Side-chain edits in a nanobody designed against an AlpA family phage regulatory protein

The site on this AlpA family phage regulatory protein, from Pseudomonadota, posed a problem of mixed chemistry: aromatic and aliphatic side chains lay among charges of both signs, so a binder had to cover nonpolar surface while accommodating its polar neighbours. All structures and binding outcomes were computed from modelled interfaces, not measured.

Target sequence: MQTAPQSSEQSNSPPIPIKALRIKDVLEKTGLSRTHTYRLIERGDHPKPIQLSERVFLWDEADIDEWLIAKFKEAR

Starting nanobody: EVQLQASGGGLVQPGGSLRLSCAASGITFLIYSMSWYRQAPGKQREVVATIYLFKPTEYQDSVEGRFTISRDMAKNTVYLQMNSLKPEDTAVYFCNALVIGDEGEFYWGQGTQVTVSS

Here is the predicted structure of the unmutated complex.
């Protein structure tokens, strides 16, 4: 009779991939217009971009996803 | 069209004060930052102060503690309060805006002369 070793699951999970979005990608994901998005950003009601370089602005996709999830939960 | 109009320059004695204004019009997107630059005769244009939408203001070392940049979001206007002015502050002062549309684009205003007589 063999006893197979049983290990508890490891709590380790792979790191969540980081994906940087440009404004076009943000709009595609949220379904909002550029104008509306920038109004929300100015009011503090939308995830903020980082400035990667002088003219380049990026969003973290995870921040956009969390924001959308929260918005859908609020509407329920 | 985005236009920047700088004003408030003039002649002042050392130790005096001036307040520069820069009004932005024609803005259809997001103003990420507004800056003051200056150019003294025979010198390169240099950044003096920058106010950002989301991060702390930045100052050139030589003006920190003497100059204060501020912004009226409703008027799309930036101000530079210049105190304890020195002859080395004599320059043409220019305002600049970084506006985000698809990418960031810089817009420049015409300069306003500041002269600090010794």

Residues were numbered sequentially along each chain, not by an antibody scheme. Initially, the binder's CDR1 loop lay against target R34, Y38, E42, Q51 and F57, CDR2 against target I41, K48 and P49, and CDR3 against target R34, Y38, E54, R55 and F57. Each design was compared with the parent sequence, the best binder up to that point, from which it was made.

1. The model suggested that L30N with F106R left affinity lower than before. Binder L30 had rested against target Y38 and E42, whereas the polar N30 only grazed target T35 and Y38. Binder R106 replaced aromatic packing with a salt bridge to target E54, but lay near the like charge of target R55. The nanobody shifted, and neither edit was kept.

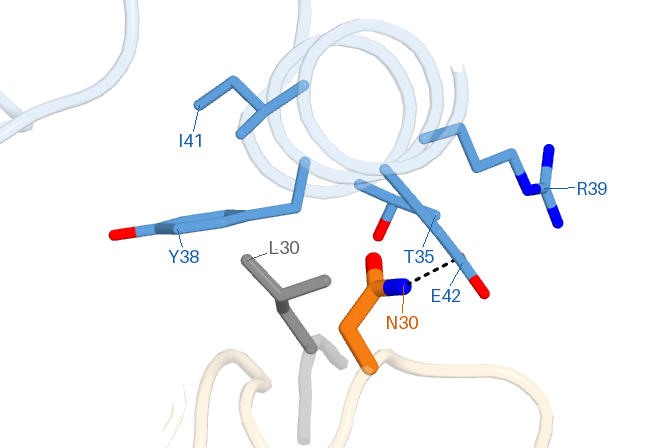
L30N, with the old side chain gray, the new one orange, and target T35, Y38, R39, I41 and E42 blue. The close-ups each come from a single predicted structure, whose polar contacts are dashed; the discussion ignores those that don't recur across predictions.

2. Variant Y52D/F106R behaved in the model as a severely compromised binder. Binder Y52 had made no steady contact, while F106 had lain against target E54 and R55. No reliable binding geometry emerged, so contacts could not explain the size of the loss.

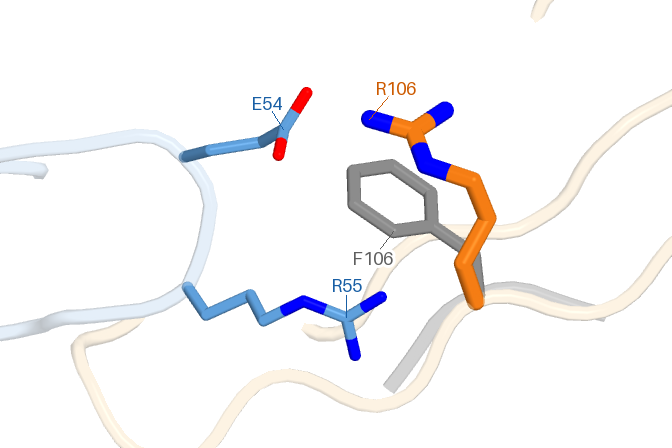
F106R laid onto the parent's pose, beside target E54 and R55.

3. For L98F with E103D, predicted affinity declined from that of the parent sequence. Binder F98 touched target F57 as leucine had, and D103 turned a marginal contact with target R22 into a salt bridge. However, binder Y32 left target Q51 and binder I100 left target Y38, losses that may have outweighed the new charge pair.

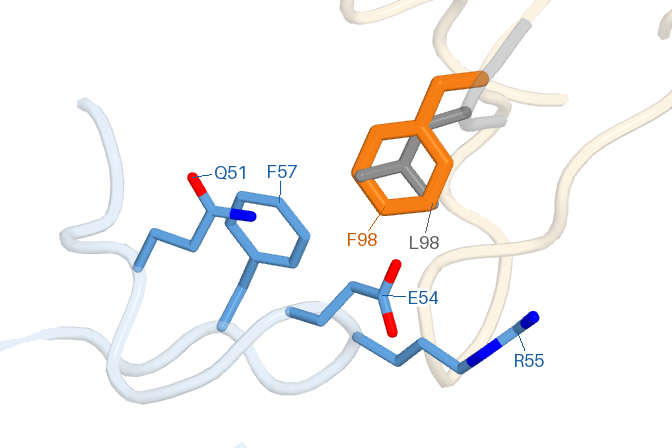
L98F among target Q51, E54, R55 and F57.

4. D102G with E105K was a large predicted loss for binding. Glycine removed the carboxylate that had paired with target R34, and lysine reversed a charge near target R55. The complex became uncertain, perhaps because a less acidic CDR3 suited these arginines poorly.

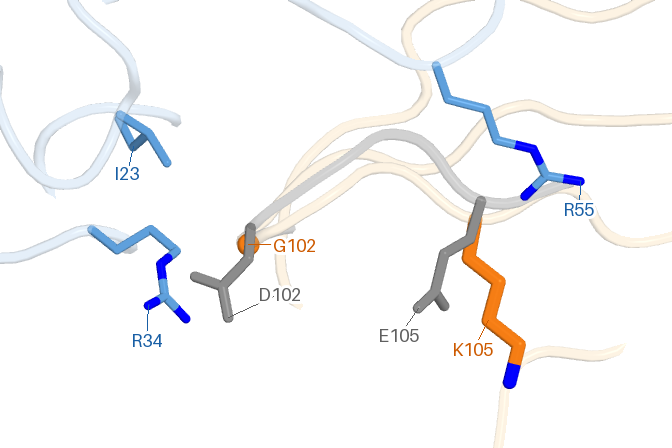
D102G and E105K laid onto the parent's pose, with target I23, R34 and R55.

5. The model suggested that Y32S with G104D lowered affinity. Binder Y32 had packed against target Q51 and F57; the smaller serine hydrogen-bonded to target Q51 and the backbone of target E54. Binder D104 exchanged a backbone hydrogen bond for salt bridges to target R34 and R55. The pose moved, however, and binder L98, G101 and D102 lost their respective contacts with target F57, Y38 and R34.

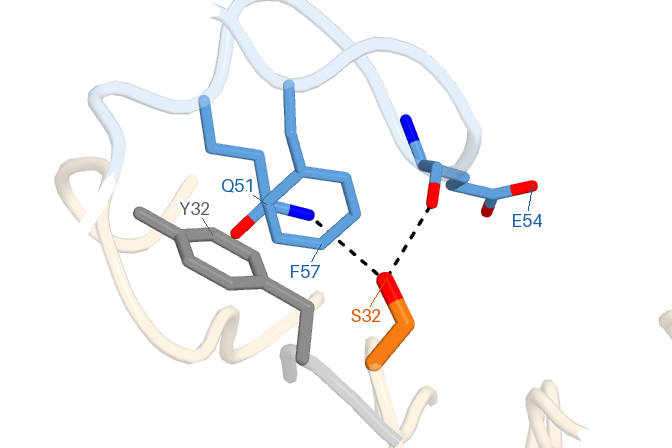
Y32S with target Q51, E54 and F57.

6. Variant F54W/D102G was modelled as a much weaker binder. Binder F54 had fitted against target I41, K48 and P49, where tryptophan may have been too bulky, but the salt bridge to target R34 was also removed. Without a dependable structure, the two effects could not be separated.

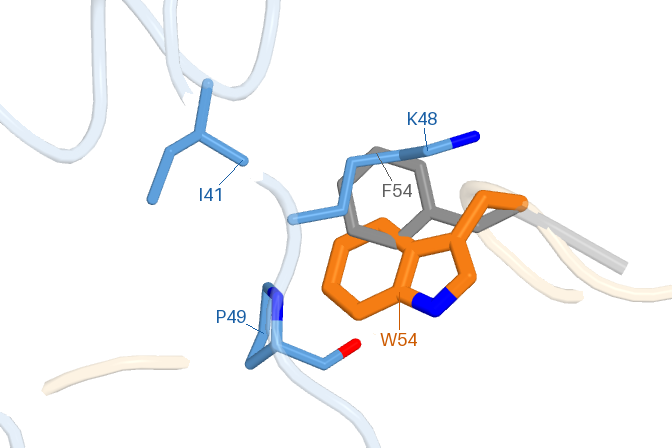
F54W laid onto the parent's pose, against target I41, K48 and P49.

7. For L30W with F54D, computed affinity fell far below that of the parent sequence. One edit enlarged the side chain facing target Y38 and E42, and the other put a carboxylate where a ring had covered target I41 and P49. Crowding and the cost of burying charge were plausible causes, although the nanobody could not be placed with confidence.

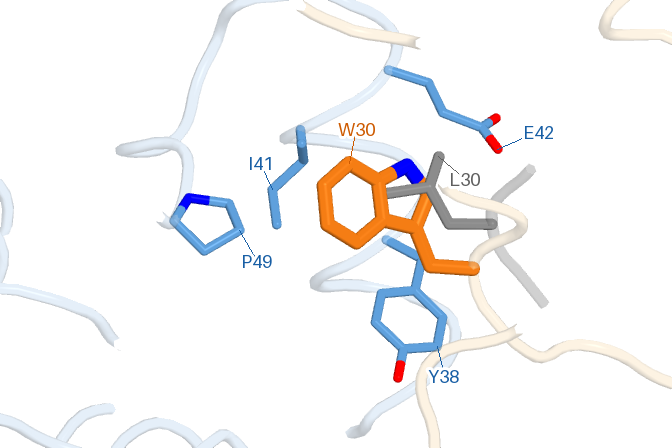
L30W with target Y38, I41, E42 and P49.

8. F29L with G104F was a major loss for predicted binding. Binder F29 had leaned on target R34, and binder G104 had shared a backbone hydrogen bond with target R55. No settled arrangement emerged to show whether losing one ring or adding the other mattered more.

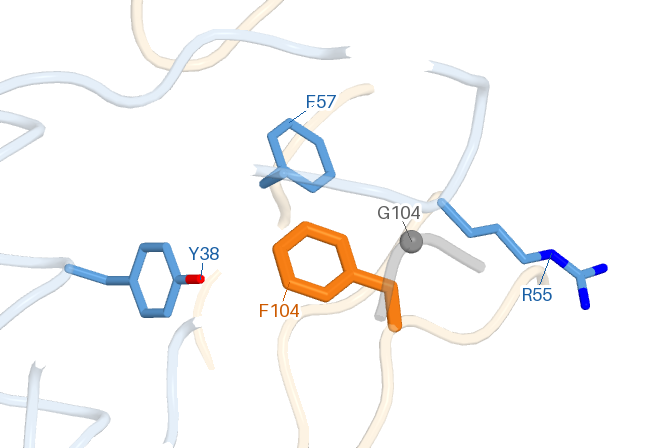
G104F with target Y38, R55 and F57.

9. The model suggested that L98E with F106D left affinity far lower than before. Acids replaced hydrophobic side chains that had covered target F57, E54 and R55, and the binding mode became unclear. Lost packing and repulsion from target E54 probably contributed.

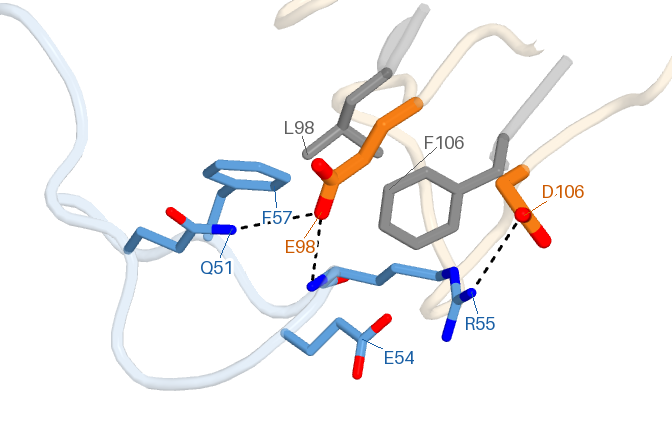
L98E and F106D with target Q51, E54, R55 and F57.

10. Variant Y32S/G104W behaved as a poorer binder in the prediction. Binder S32 again hydrogen-bonded to target Q51 and E54, while binder W104 added packing against target R55 and F57. The nanobody moved, parting binder F29, L98 and G101 from target R34, F57 and Y38, respectively, which may have cost more than the new contacts supplied.

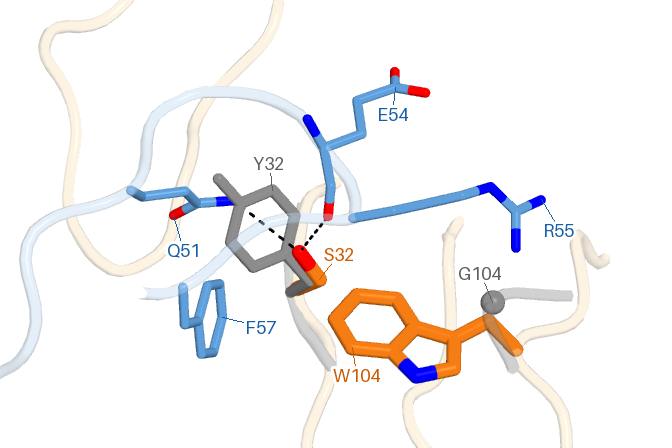
G104W and Y32S with target Q51, E54, R55 and F57, the old binder laid onto the new pose.

11. For Y32V with L98M, the prediction was a decline in affinity. Binder V32 still touched target F57 but no longer reached target Q51, and binder M98 extended to target E54 while retaining F57. Valine's lack of a polar group may have suited the glutamine poorly. The starting nanobody remained the parent sequence.

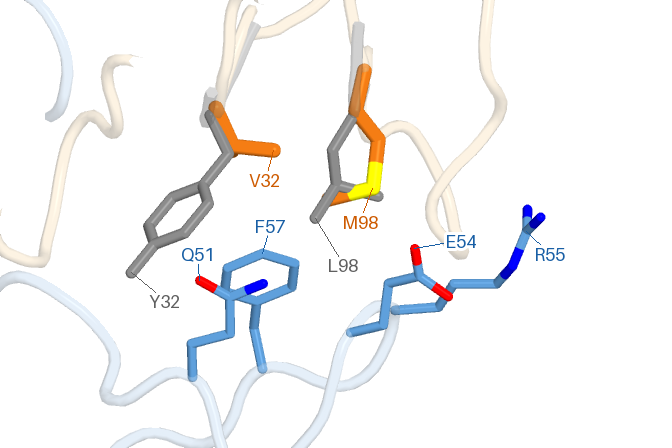
L98M and Y32V with target Q51, E54, R55 and F57.

12. L30P with Y52R was a large computed loss for binding. Proline removed the leucine lying against target Y38 and E42 and may have distorted CDR1, while arginine added charge at a position without a steady partner. No trustworthy pose was available to test either explanation.

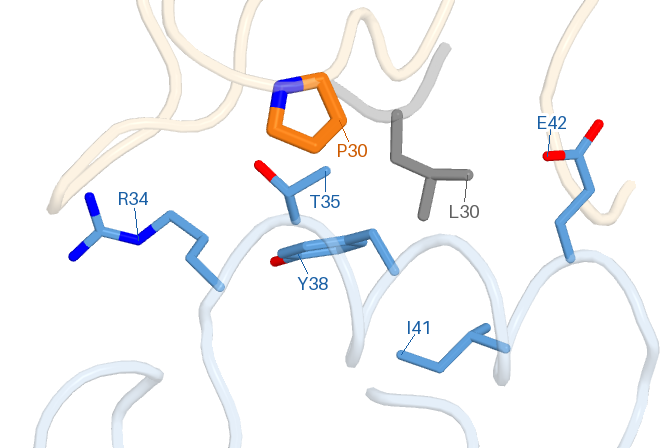
L30P with target R34, T35, Y38, I41 and E42.

13. The model suggested that Y32S with L98F raised affinity. Binder S32 made backbone-mediated hydrogen bonds with target Q51 and E54 and stayed against target F57, while position 98 moved its packing from target F57 to E54 and R55. Binder Y52 and L53 joined the interface around target Q51, although binder F29, M73 and G101 lost contacts. Each edit had appeared in weaker designs, suggesting that the small residue and the larger ring complemented each other. Both were carried forward.

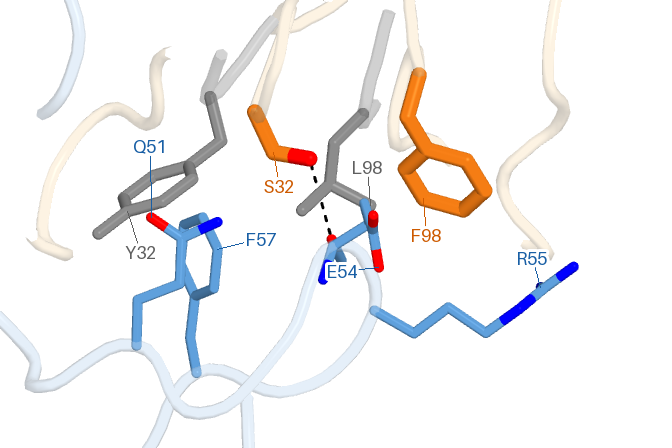
Y32S and L98F with target Q51, E54, R55 and F57.

14. Variant L53N/I100W was predicted to be a greatly weakened binder. Binder L53 had bonded to target Q51 through its backbone, and binder I100 had nestled against target Y38 and F57. Tryptophan may have been too large for that space, but the variant's placement was too uncertain to assign blame.

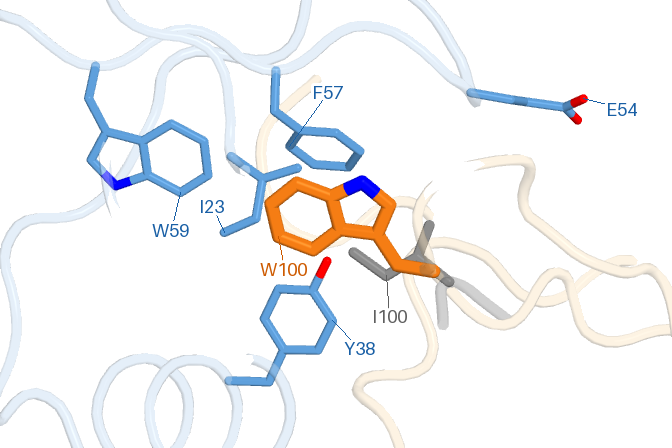
I100W with target I23, Y38, E54, F57 and W59.

15. For I100L with F106R, predicted affinity improved over the parent sequence. Binder L100 preserved the packing against target Y38 and F57. Binder R106 converted a packing contact with target E54 into a salt bridge, and binder S33 gained a hydrogen bond to the same glutamate. F106R had accompanied losses in designs 1 and 2, so its value may have depended on its partner edit or the rearranged interface. Both edits entered the parent sequence.

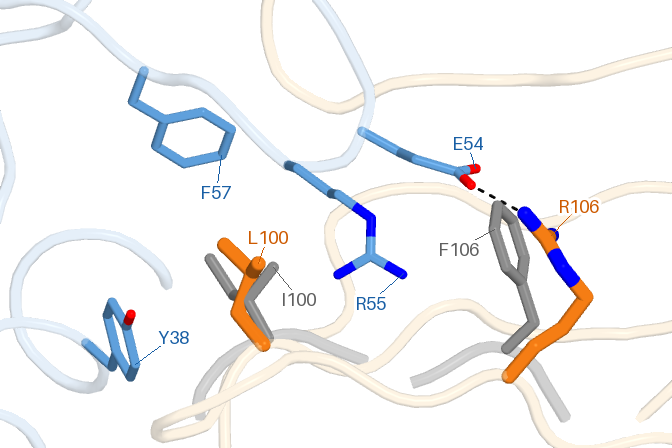
I100L and F106R with target Y38, E54, R55 and F57.

16. D102P with G104Y was a predicted gain for binding. Binder P102 gave up the salt bridge to target R34 and found no steady partner. Where glycine had only brushed target R55, binder Y104 packed against and hydrogen-bonded to target Y38, and binder F54 gained a backbone pairing with target Q51. Tyrosine's ring and hydroxyl plausibly suited another tyrosine, and proline may have steadied the loop. Both edits were retained.

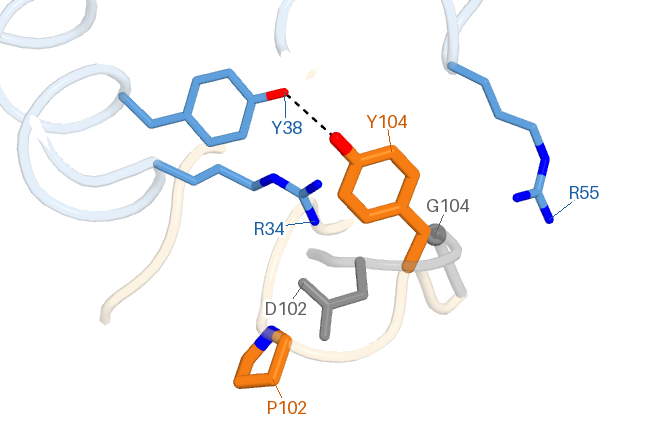
G104Y and D102P with target R34, Y38 and R55.

17. The model suggested that F54I with F98N left affinity far below the parent's. Binder F54 had covered target I41, K48 and P49, and binder F98 had covered target E54 and R55. With both rings removed, no convincing complex formed, possibly because the smaller replacements could not span those surfaces.

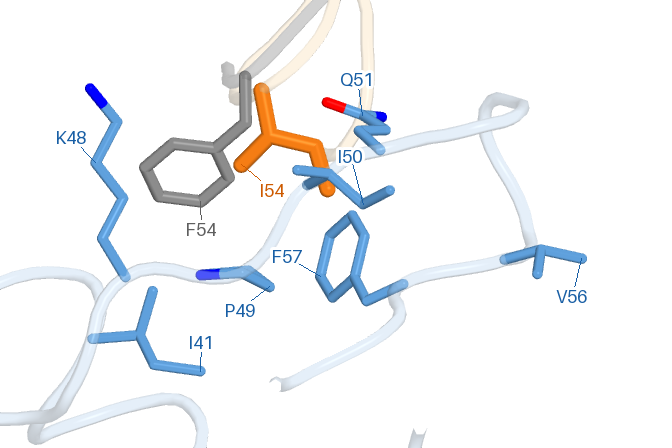
F54I laid onto the parent's pose, near target I41, K48, P49 and Q51.

18. Variant L30F/S33T behaved in the model as a compromised binder. Binder F30 kept target Y38 and E42 but exchanged target F57 for I41, and binder T33 preserved the hydrogen bond to target E54. Neighbouring binder S32 lost its packing and changed how it bonded to target Q51, suggesting that the added bulk disturbed CDR1.

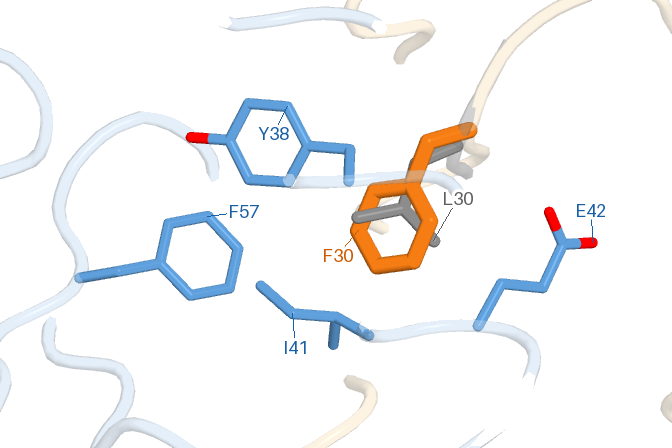
L30F with target Y38, I41, E42 and F57.

19. L53R with K55N was a large loss for modelled binding. The backbone of binder L53 had bonded to target Q51, and binder K55 had lain along target Q51 and L52. Moving the positive charge and shortening residue 55 may have disrupted this fit, although no reliable pose showed how.

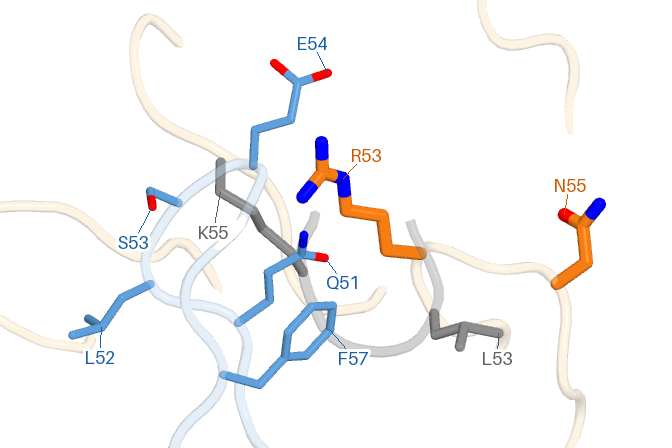
L53R and K55N with target Q51, L52, S53, E54 and F57.

Design 16 was the best overall, carrying Y32S, L98F, I100L, D102P, G104Y and F106R. It was predicted to bind far better than the starting nanobody, and its interface was modelled with confidence.

Final sequence: EVQLQASGGGLVQPGGSLRLSCAASGITFLISSMSWYRQAPGKQREVVATIYLFKPTEYQDSVEGRFTISRDMAKNTVYLQMNSLKPEDTAVYFCNAFVLGPEYERYWGQGTQVTVSS

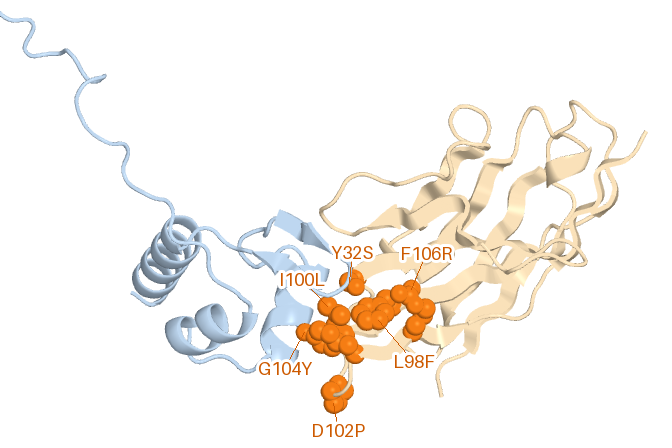
The final complex, with the target pale blue, the binder pale orange and side chains that differ from the start as orange spheres.

The predictions favored aliphatic packing against target Y38 and F57, supplied by binder L30 and L100, with a tyrosine at binder position 104 also engaging Y38. They favored phenylalanine at binder position 54, over target I41, K48 and P49, and at position 98, over target E54 and R55, the latter together with a small serine at 32. Polar recognition centred on target Q51, held by the backbones of binder S32, L53 and F54 and flanked by binder Y52 and K55, and on target E54, met by binder S32, S33 and R106. The salt bridge to target R34 was dispensable in this setting.

Because edits came in pairs, these preferences applied to combinations. The predictions disfavored designs that put acids in place of hydrophobic contacts, enlarged binder positions 30, 54 or 100, removed the rings at 54 and 98, or altered 53 and 55 beside the target strand. Added salt bridges or bulk did not by themselves improve predicted binding; the favored designs kept the nonpolar surface covered while giving target Q51 and E54 polar partners.